The target is a pyridine nucleotide-disulphide oxidoreductase dimerisation domain-containing protein from Pseudomonadota.

Target sequence: MDYANVPTAVFSTPPVGAVGLTEAEAAQRGEIDVYVSSFKPLKHTLTGRAERTMMKLVVDRASQRVLGLHMVGADAPEIVQGFAVALKCGATKRDFDATVGIHPTAAEEFVTLREKRN

Starting nanobody, numbered sequentially along the chain: EVQLVESGGGLVQPGGSLRLSCTTSTSLFDILYMGWYRQAPGKQRELVASILGGVLLDYADSMKGRFTISRDNARNTVFLEMNNLTTEDTAVYYCNAIGYNSGGRLRSYWGQGTQVTVSS

Modelled complex:
Amino acid sequence: MDYANVPTAVFSTPPVGAVGLTEAEAAQRGEIDVYVSSFKPLKHTLTGRAERTMMKLVVDRASQRVLGLHMVGADAPEIVQGFAVALKCGATKRDFDATVGIHPTAAEEFVTLREKRN
Amino acid sequence: EVQLVESGGGLVQPGGSLRLSCTTSTSLFDILYMGWYRQAPGKQRELVASILGGVLLDYADSMKGRFTISRDNARNTVFLEMNNLTTEDTAVYYCNAIGYNSGGRLRSYWGQGTQVTVSS
Repeated sequence: MDYANVPTAVFSTPPVGAVGLTEAEAAQRGEIDVYVSSFKPLKHTLTGRAERTMMKLVVDRASQRVLGLHMVGADAPEIVQGFAVALKCGATKRDFDATVGIHPTAAEEFVTLREKRN
Repeated sequence: EVQLVESGGGLVQPGGSLRLSCTTSTSLFDILYMGWYRQAPGKQRELVASILGGVLLDYADSMKGRFTISRDNARNTVFLEMNNLTTEDTAVYYCNAIGYNSGGRLRSYWGQGTQVTVSS
């Protein structure tokens, strides 16, 4: 069973969404690159109710496949649901980088992440 | 099951300091969200500070400058250092984490809370 590609969410405040492997699971398979960003979405700064959003990609260093995709913040379940198809199709970090983001959306951050944490 | 254990609460005088700890049974890198909340009697629970993605620190605006969140990844522990405490800070402080349990399920977990009382 490919439980690693099952998208899931917690509908809390803040909401959380995830698909694919955790960092720990991915690290057991080989070397990984982890990309993490946190920001205040533009629409929330306009309302003054600024909760930060976090986005994380877990990438296999050798193949560049995106093994895990994680989000905390408004719209996380909906955004992760959309990206789950990309992971099921075997998308790579290069595929993400080649995708033009829709500005201003929170989701564009997943395709504009460039800074590795490790 | 992910377990959260808060500690460090107690009685302090106004102007004093306290450090709260929340220890998790899993790696902080597998916790997607961790937040400190507080609830005073008769009030709604409010966010104090949070760690996003196990590494990114965020604070409620009203606590900026007095409270510092930090982490020790080796001990799976998040700290809330509270300085210049006033009677307004008296509350039960709760640790919340959203992360994966041992079965690979993403869930929200709460600690039992630790009492902080600021009184002369």

All structures and binding outcomes described here are computed predictions, not measurements.

## Mutant 1: positions 33, 52 and 56

The replacements Y33→E in CDR1 and L52→G and L56→Q in CDR2 are together predicted to be strongly affinity-reducing. Originally, Y33 lies against target P14 and V72, L52 against target R52 and M54, and L56 against target V36, S38 and M54. The mutant cannot be placed reliably, plausibly because so much nonpolar contact disappears at once.

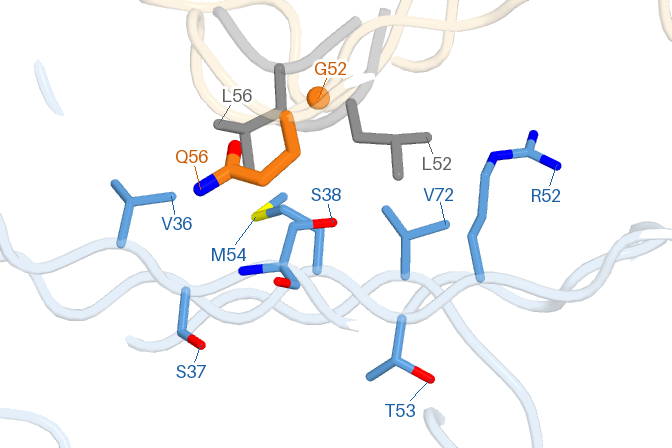
L56→Q and L52→G near target V36, S38, R52 and M54, with old side chains gray, new ones orange and target residues blue. Throughout, dashed lines are the polar contacts of just the one model drawn; the discussion ignores those that don't recur across predictions.

## Mutant 2: positions 53, 56 and 58

For G53→S, L56→S and D58→E in CDR2, binding is expected to fall. S53, like the glycine, only grazes target M54. S56 loses the leucine's packing and E58 loses the aspartate's contact with target R52, and either loss could matter. The starting design stays.

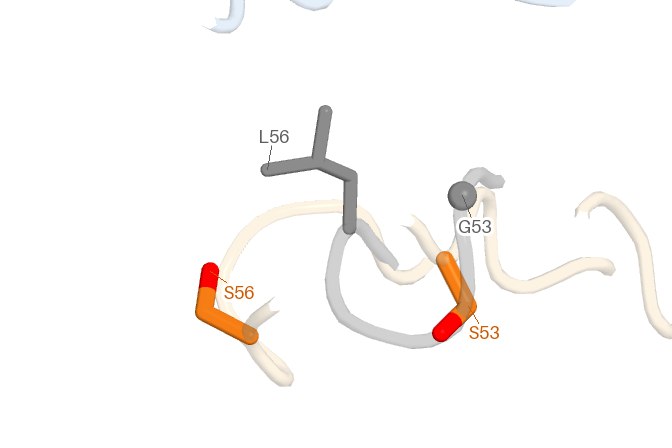
L56→S and G53→S, with the old binder overlaid on the new pose and no target residue near enough to draw.

## Mutant 3: position 98

With I98→L in CDR3, the binder is predicted to hold the target about as firmly. Isoleucine rests on target V10 and V16, leucine on target S12, P14 and V16. The isomers seem to trade comparable contacts, and I98 is retained.

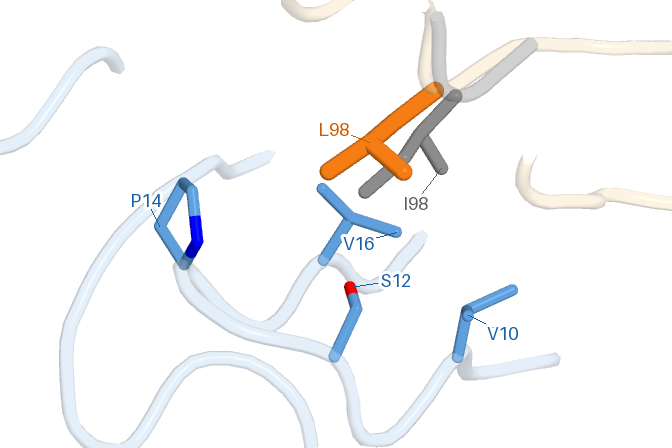
I98→L beside target V10, S12, P14 and V16.

## Mutant 4: position 56

Compared with the best design so far, still the start, L56→R produces looser predicted binding. The side chain leaves target V36, S38 and M54 for target R117. Exchanging leucine's packing for a neighbour of like charge is probably a poor bargain.

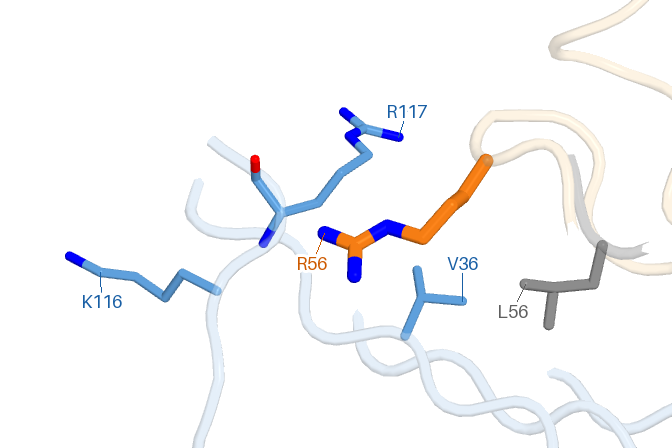
L56→R near target V36, K116 and R117, with the old binder overlaid on the new pose.

## Mutant 5: positions 105 and 107

Where R105→W and R107→V are made in CDR3, modelled affinity climbs. W105 skims target T8, where arginine has no lasting contact, and position 107 stays at the fringe of target V10. These light contacts explain little, but the pose shifts: binder F29 gains packing and a backbone hydrogen bond with target A24, and binder Y33 reaches target V16. The benefit may therefore be indirect. Both replacements are carried forward.

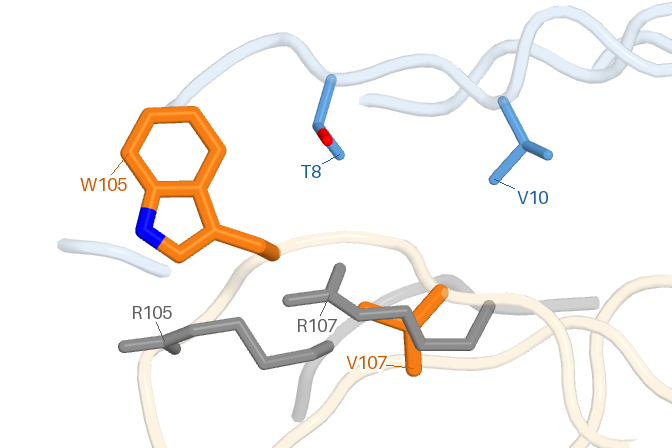
R105→W and R107→V beside target T8 and V10.

## Mutant 6: positions 30 and 106

The prediction for D30→K in CDR1 with L106→T in CDR3 is a large loss of affinity. D30 only brushes the target at this stage, whereas L106 makes a backbone hydrogen bond to target T8 and covers target T8, A9, V16, G17 and A18. Threonine may be too short and polar for that patch, but the mutant has no dependable pose and the two effects cannot be separated.

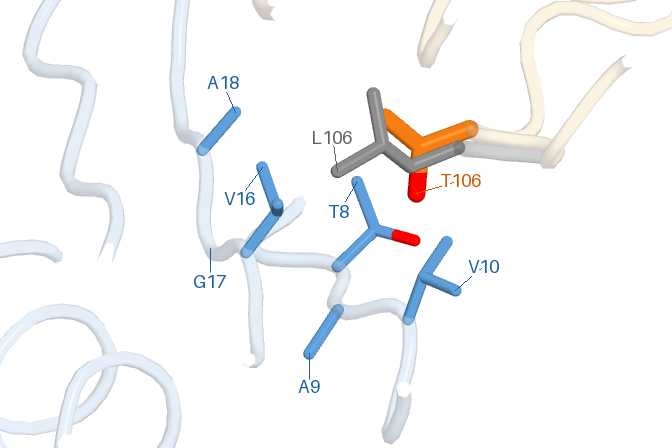
L106→T overlaid on the earlier pose, near target T8, A9, V16, G17 and A18.

## Mutant 7: positions 52, 57 and 100

For L52→I, L57→I and Y100→L, binding is expected to rise. The pose shifts again. Binder position 52 moves from target M54 and K56 to R52 and V72, and binder I57 gains a backbone hydrogen bond to target K40. Y100 contacts target T8 and T22 and hydrogen-bonds to the backbone of target G20, while the smaller L100 settles against target A18, T22 and H70. Shape may matter more here than the lost bond, though no single replacement can be credited. All three are kept.

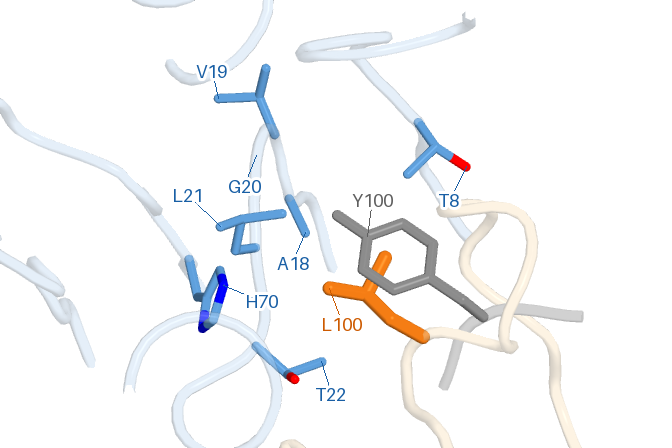
Y100→L among target T8, A18, G20, T22 and H70.

## Mutant 8: positions 56, 58 and 100

With L56→G, D58→Y and L100→P, the modelled binder holds the target far less firmly. Glycine gives up the leucine's packing on target S38, F39, K40, R52 and T53. Tyrosine forfeits the aspartate's salt bridge to target R52, and proline keeps target T22 but loses A18 and H70. Each loss could contribute.

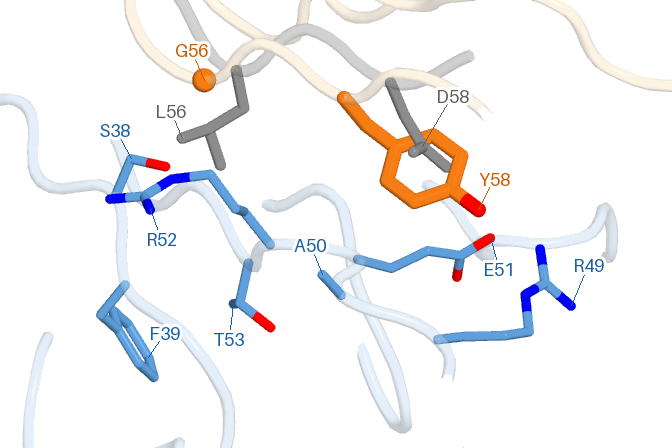
L56→G and D58→Y near target S38, F39, R52 and T53.

## Mutant 9: position 54

Against the best design so far, G54→E in CDR2 gives tighter predicted binding. Glycine has no stable contact, while glutamate lies against target R117 and forms a salt bridge with it. That attraction apparently outweighs the nearby negative charge of target E23. The replacement is adopted.

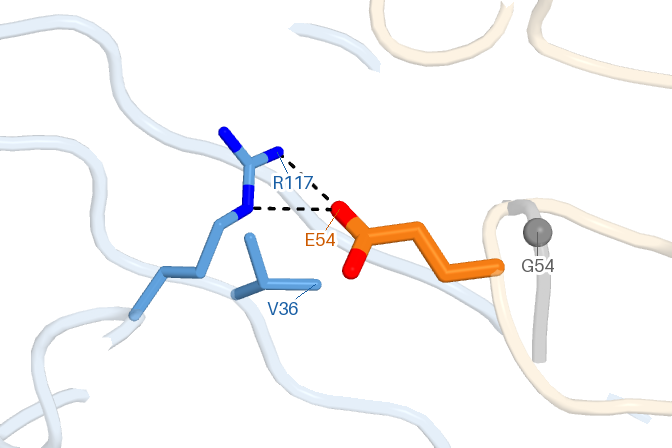
G54→E beside target V36 and R117.

## Mutant 10: positions 29 and 32

When F29→I and L32→Y are made in CDR1, computed affinity drops sharply. I29 loses the phenylalanine's packing on target R117 and its backbone hydrogen bond to target K56. Y32 keeps target V16 and H70, adds A18 and V72, and hydrogen-bonds to that histidine. Binder D30, however, loses its bond to the backbone of target E23, so the added contacts seem not to repay a disturbed loop.

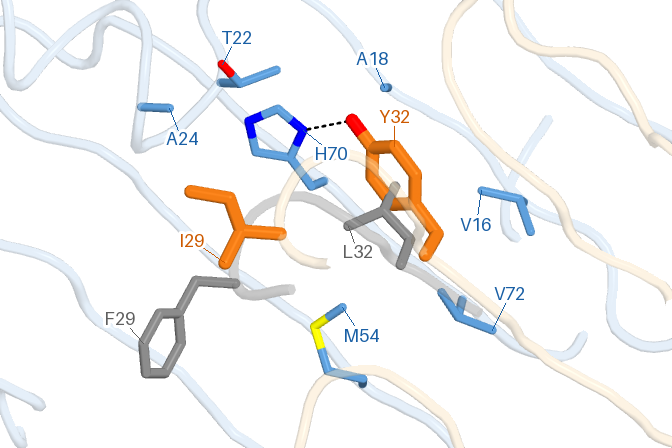
L32→Y and F29→I near target V16, A18, H70 and V72.

## Mutant 11: leucine at position 33

Y33→L is predicted to be roughly affinity-neutral. Leucine preserves the contact with target P14 and adds target V16, suggesting that neither the ring nor the hydroxyl is essential. Y33 is retained.

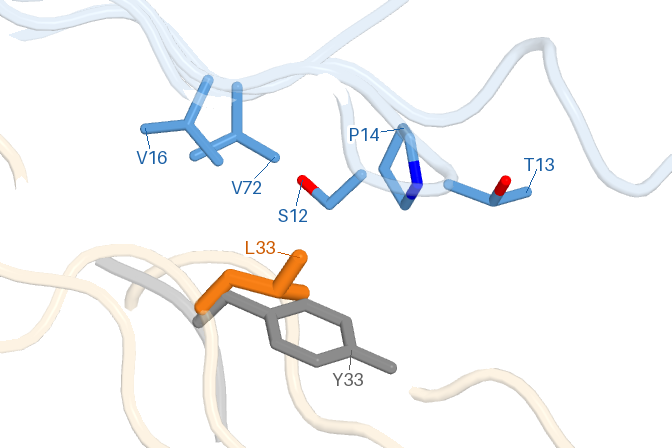
Y33→L beside target P14 and V16.

## Mutant 12: serine at position 33

For Y33→S, binding is expected to weaken. Serine loses target P14 and finds no other steady partner. Since leucine is tolerated, the position appears to need enough nonpolar bulk to reach the proline ring.

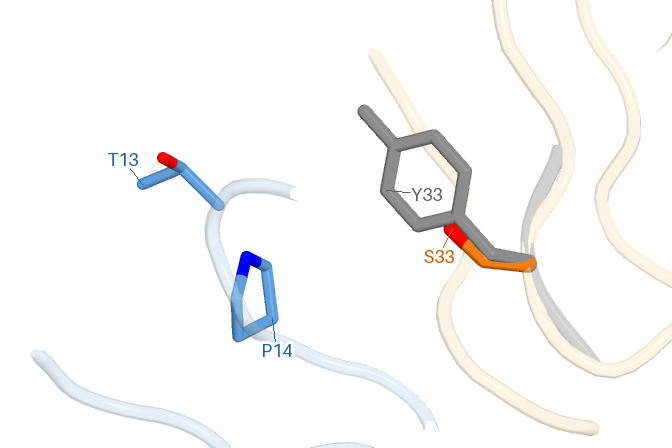
Y33→S near target T13 and P14.

## Mutant 13: positions 30 and 33

With D30→N and Y33→F, the binder's predicted grip is much weaker. D30 hydrogen-bonds to the backbone of target E23 and A24, whereas N30 bonds to target T22 instead, and binder F29 loses target K56 and R117. F33 still covers target P14. A carboxylate suits the exposed backbone NH groups at the start of a helix, which makes position 30 the likelier cause, although it is not tested alone.

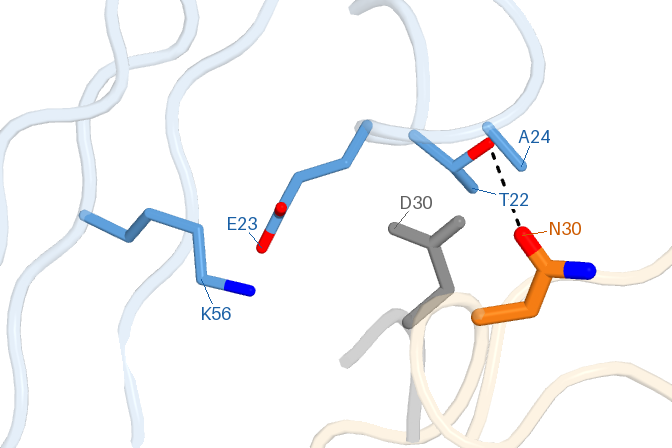
D30→N beside target T22, E23 and A24.

## Mutant 14: tyrosine at position 98

Relative to the best design so far, I98→Y produces far looser modelled binding. Tyrosine keeps target V10 and V16 and adds S12, so the contacts do not explain the loss. Given the earlier tolerance of leucine, the site may prefer a compact aliphatic group.

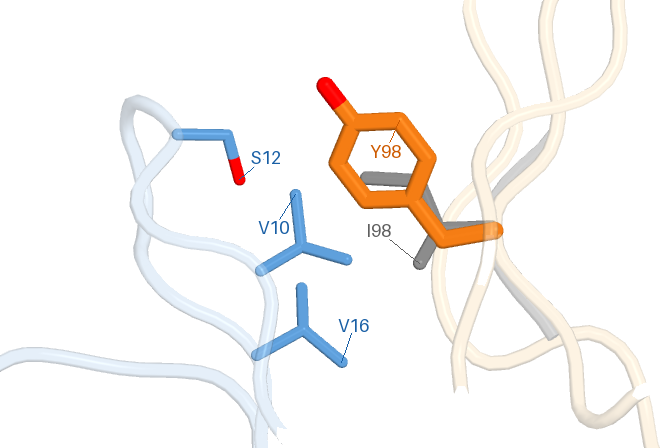
I98→Y against target V10, S12 and V16.

## Mutant 15: position 53

Where G53→E is made, predicted affinity declines. Glycine scarcely meets target M54, while glutamate contacts target V36 and M54 and forms salt bridges with target K56 and R117. It also approaches the like charge of target E23, while binder D30 loses its packing there and binder I52 loses target P14. Repulsion, or the loss of glycine's backbone freedom, may outweigh the bridges.

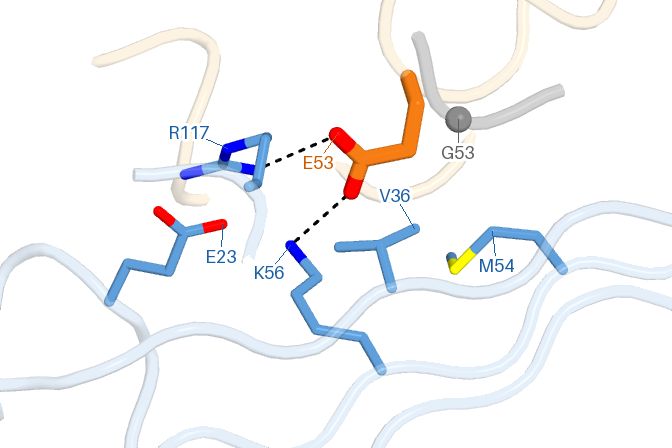
G53→E among target E23, V36, M54, K56 and R117.

## Mutant 16: positions 30 and 52

D30→R with I52→L is computed to be strongly affinity-reducing. R30 forms a salt bridge with target E25 but abandons the backbone bonds to target E23 and A24, and binder F29 again loses its contacts. L52 keeps target V72 and exchanges target P14 for M54. The resemblance to mutant 13 suggests that D30 positions CDR1, though L52 may share the blame.

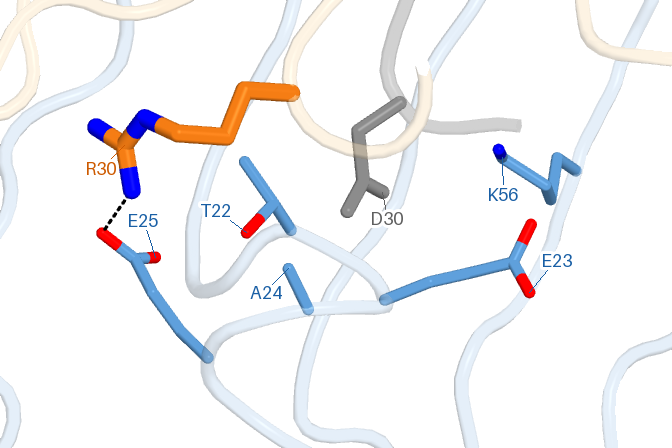
D30→R near target T22, E23, A24 and E25.

## Mutant 17: positions 29 and 32 again

For F29→Y and L32→E, binding is expected to hold about steady. Y29 preserves the contacts with target K56 and R117, and E32 keeps target V16 and H70 while hydrogen-bonding to the latter. Elsewhere, new hydrogen bonds to target R52 may offset the loss of binder E54's salt bridge. Neither replacement is kept.

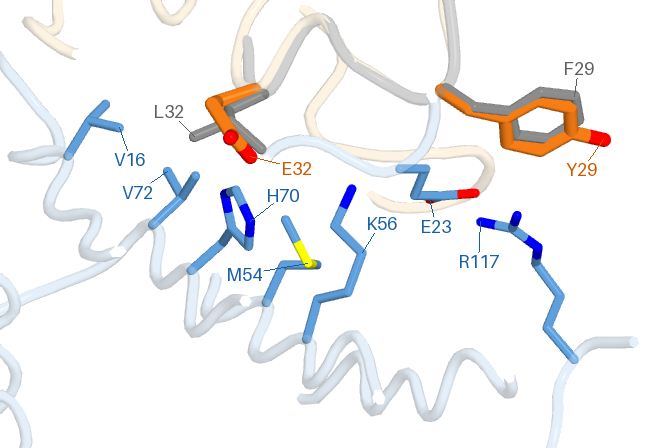
L32→E and F29→Y near target V16, K56, H70 and R117.

## What the target favors

The best design overall is mutant 9, which carries L52→I, G54→E, L57→I, Y100→L, R105→W and R107→V and is predicted to bind far better than the start.

Its sequence: EVQLVESGGGLVQPGGSLRLSCTTSTSLFDILYMGWYRQAPGKQRELVASIIGEVLIDYADSMKGRFTISRDNARNTVFLEMNNLTTEDTAVYYCNAIGLNSGGWLVSYWGQGTQVTVSS

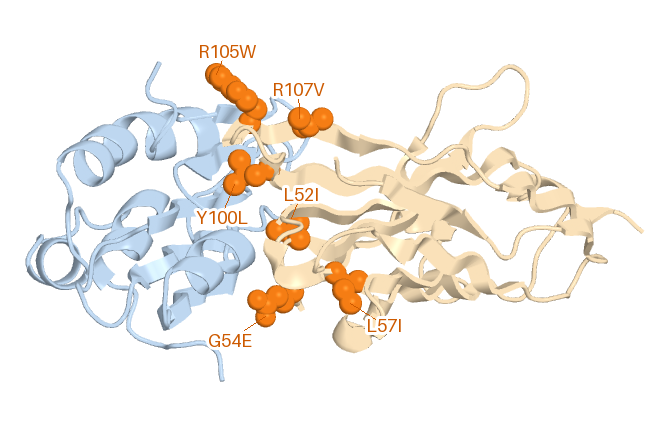
The final complex, with the target pale blue, the binder pale orange and side chains that differ from the start as orange spheres.

The predictions favor medium-sized aliphatic side chains over the target's strands: binder I98 on target V10 and V16, L100 on target A18 and H70, L106 across target T8, A9 and V16 to A18, I52 on target V72, and L56 by target S38. Binder position 33 needs enough nonpolar bulk to reach target P14, and either tyrosine or leucine serves.

Around this core, they favor binder D30 at the helix backbone of target E23 and A24, with binder E54 and an aromatic residue at position 29 both meeting target R117. W105 and V107 are supported only as a pair.

In the binder, they disfavor serine at 33, glutamate in place of G53, arginine at 56 and tyrosine at 98, as well as every tested combination that removes D30, L56 or L106. A new salt bridge or hydrogen bond is no assurance of better predicted binding when established contacts are lost along the way.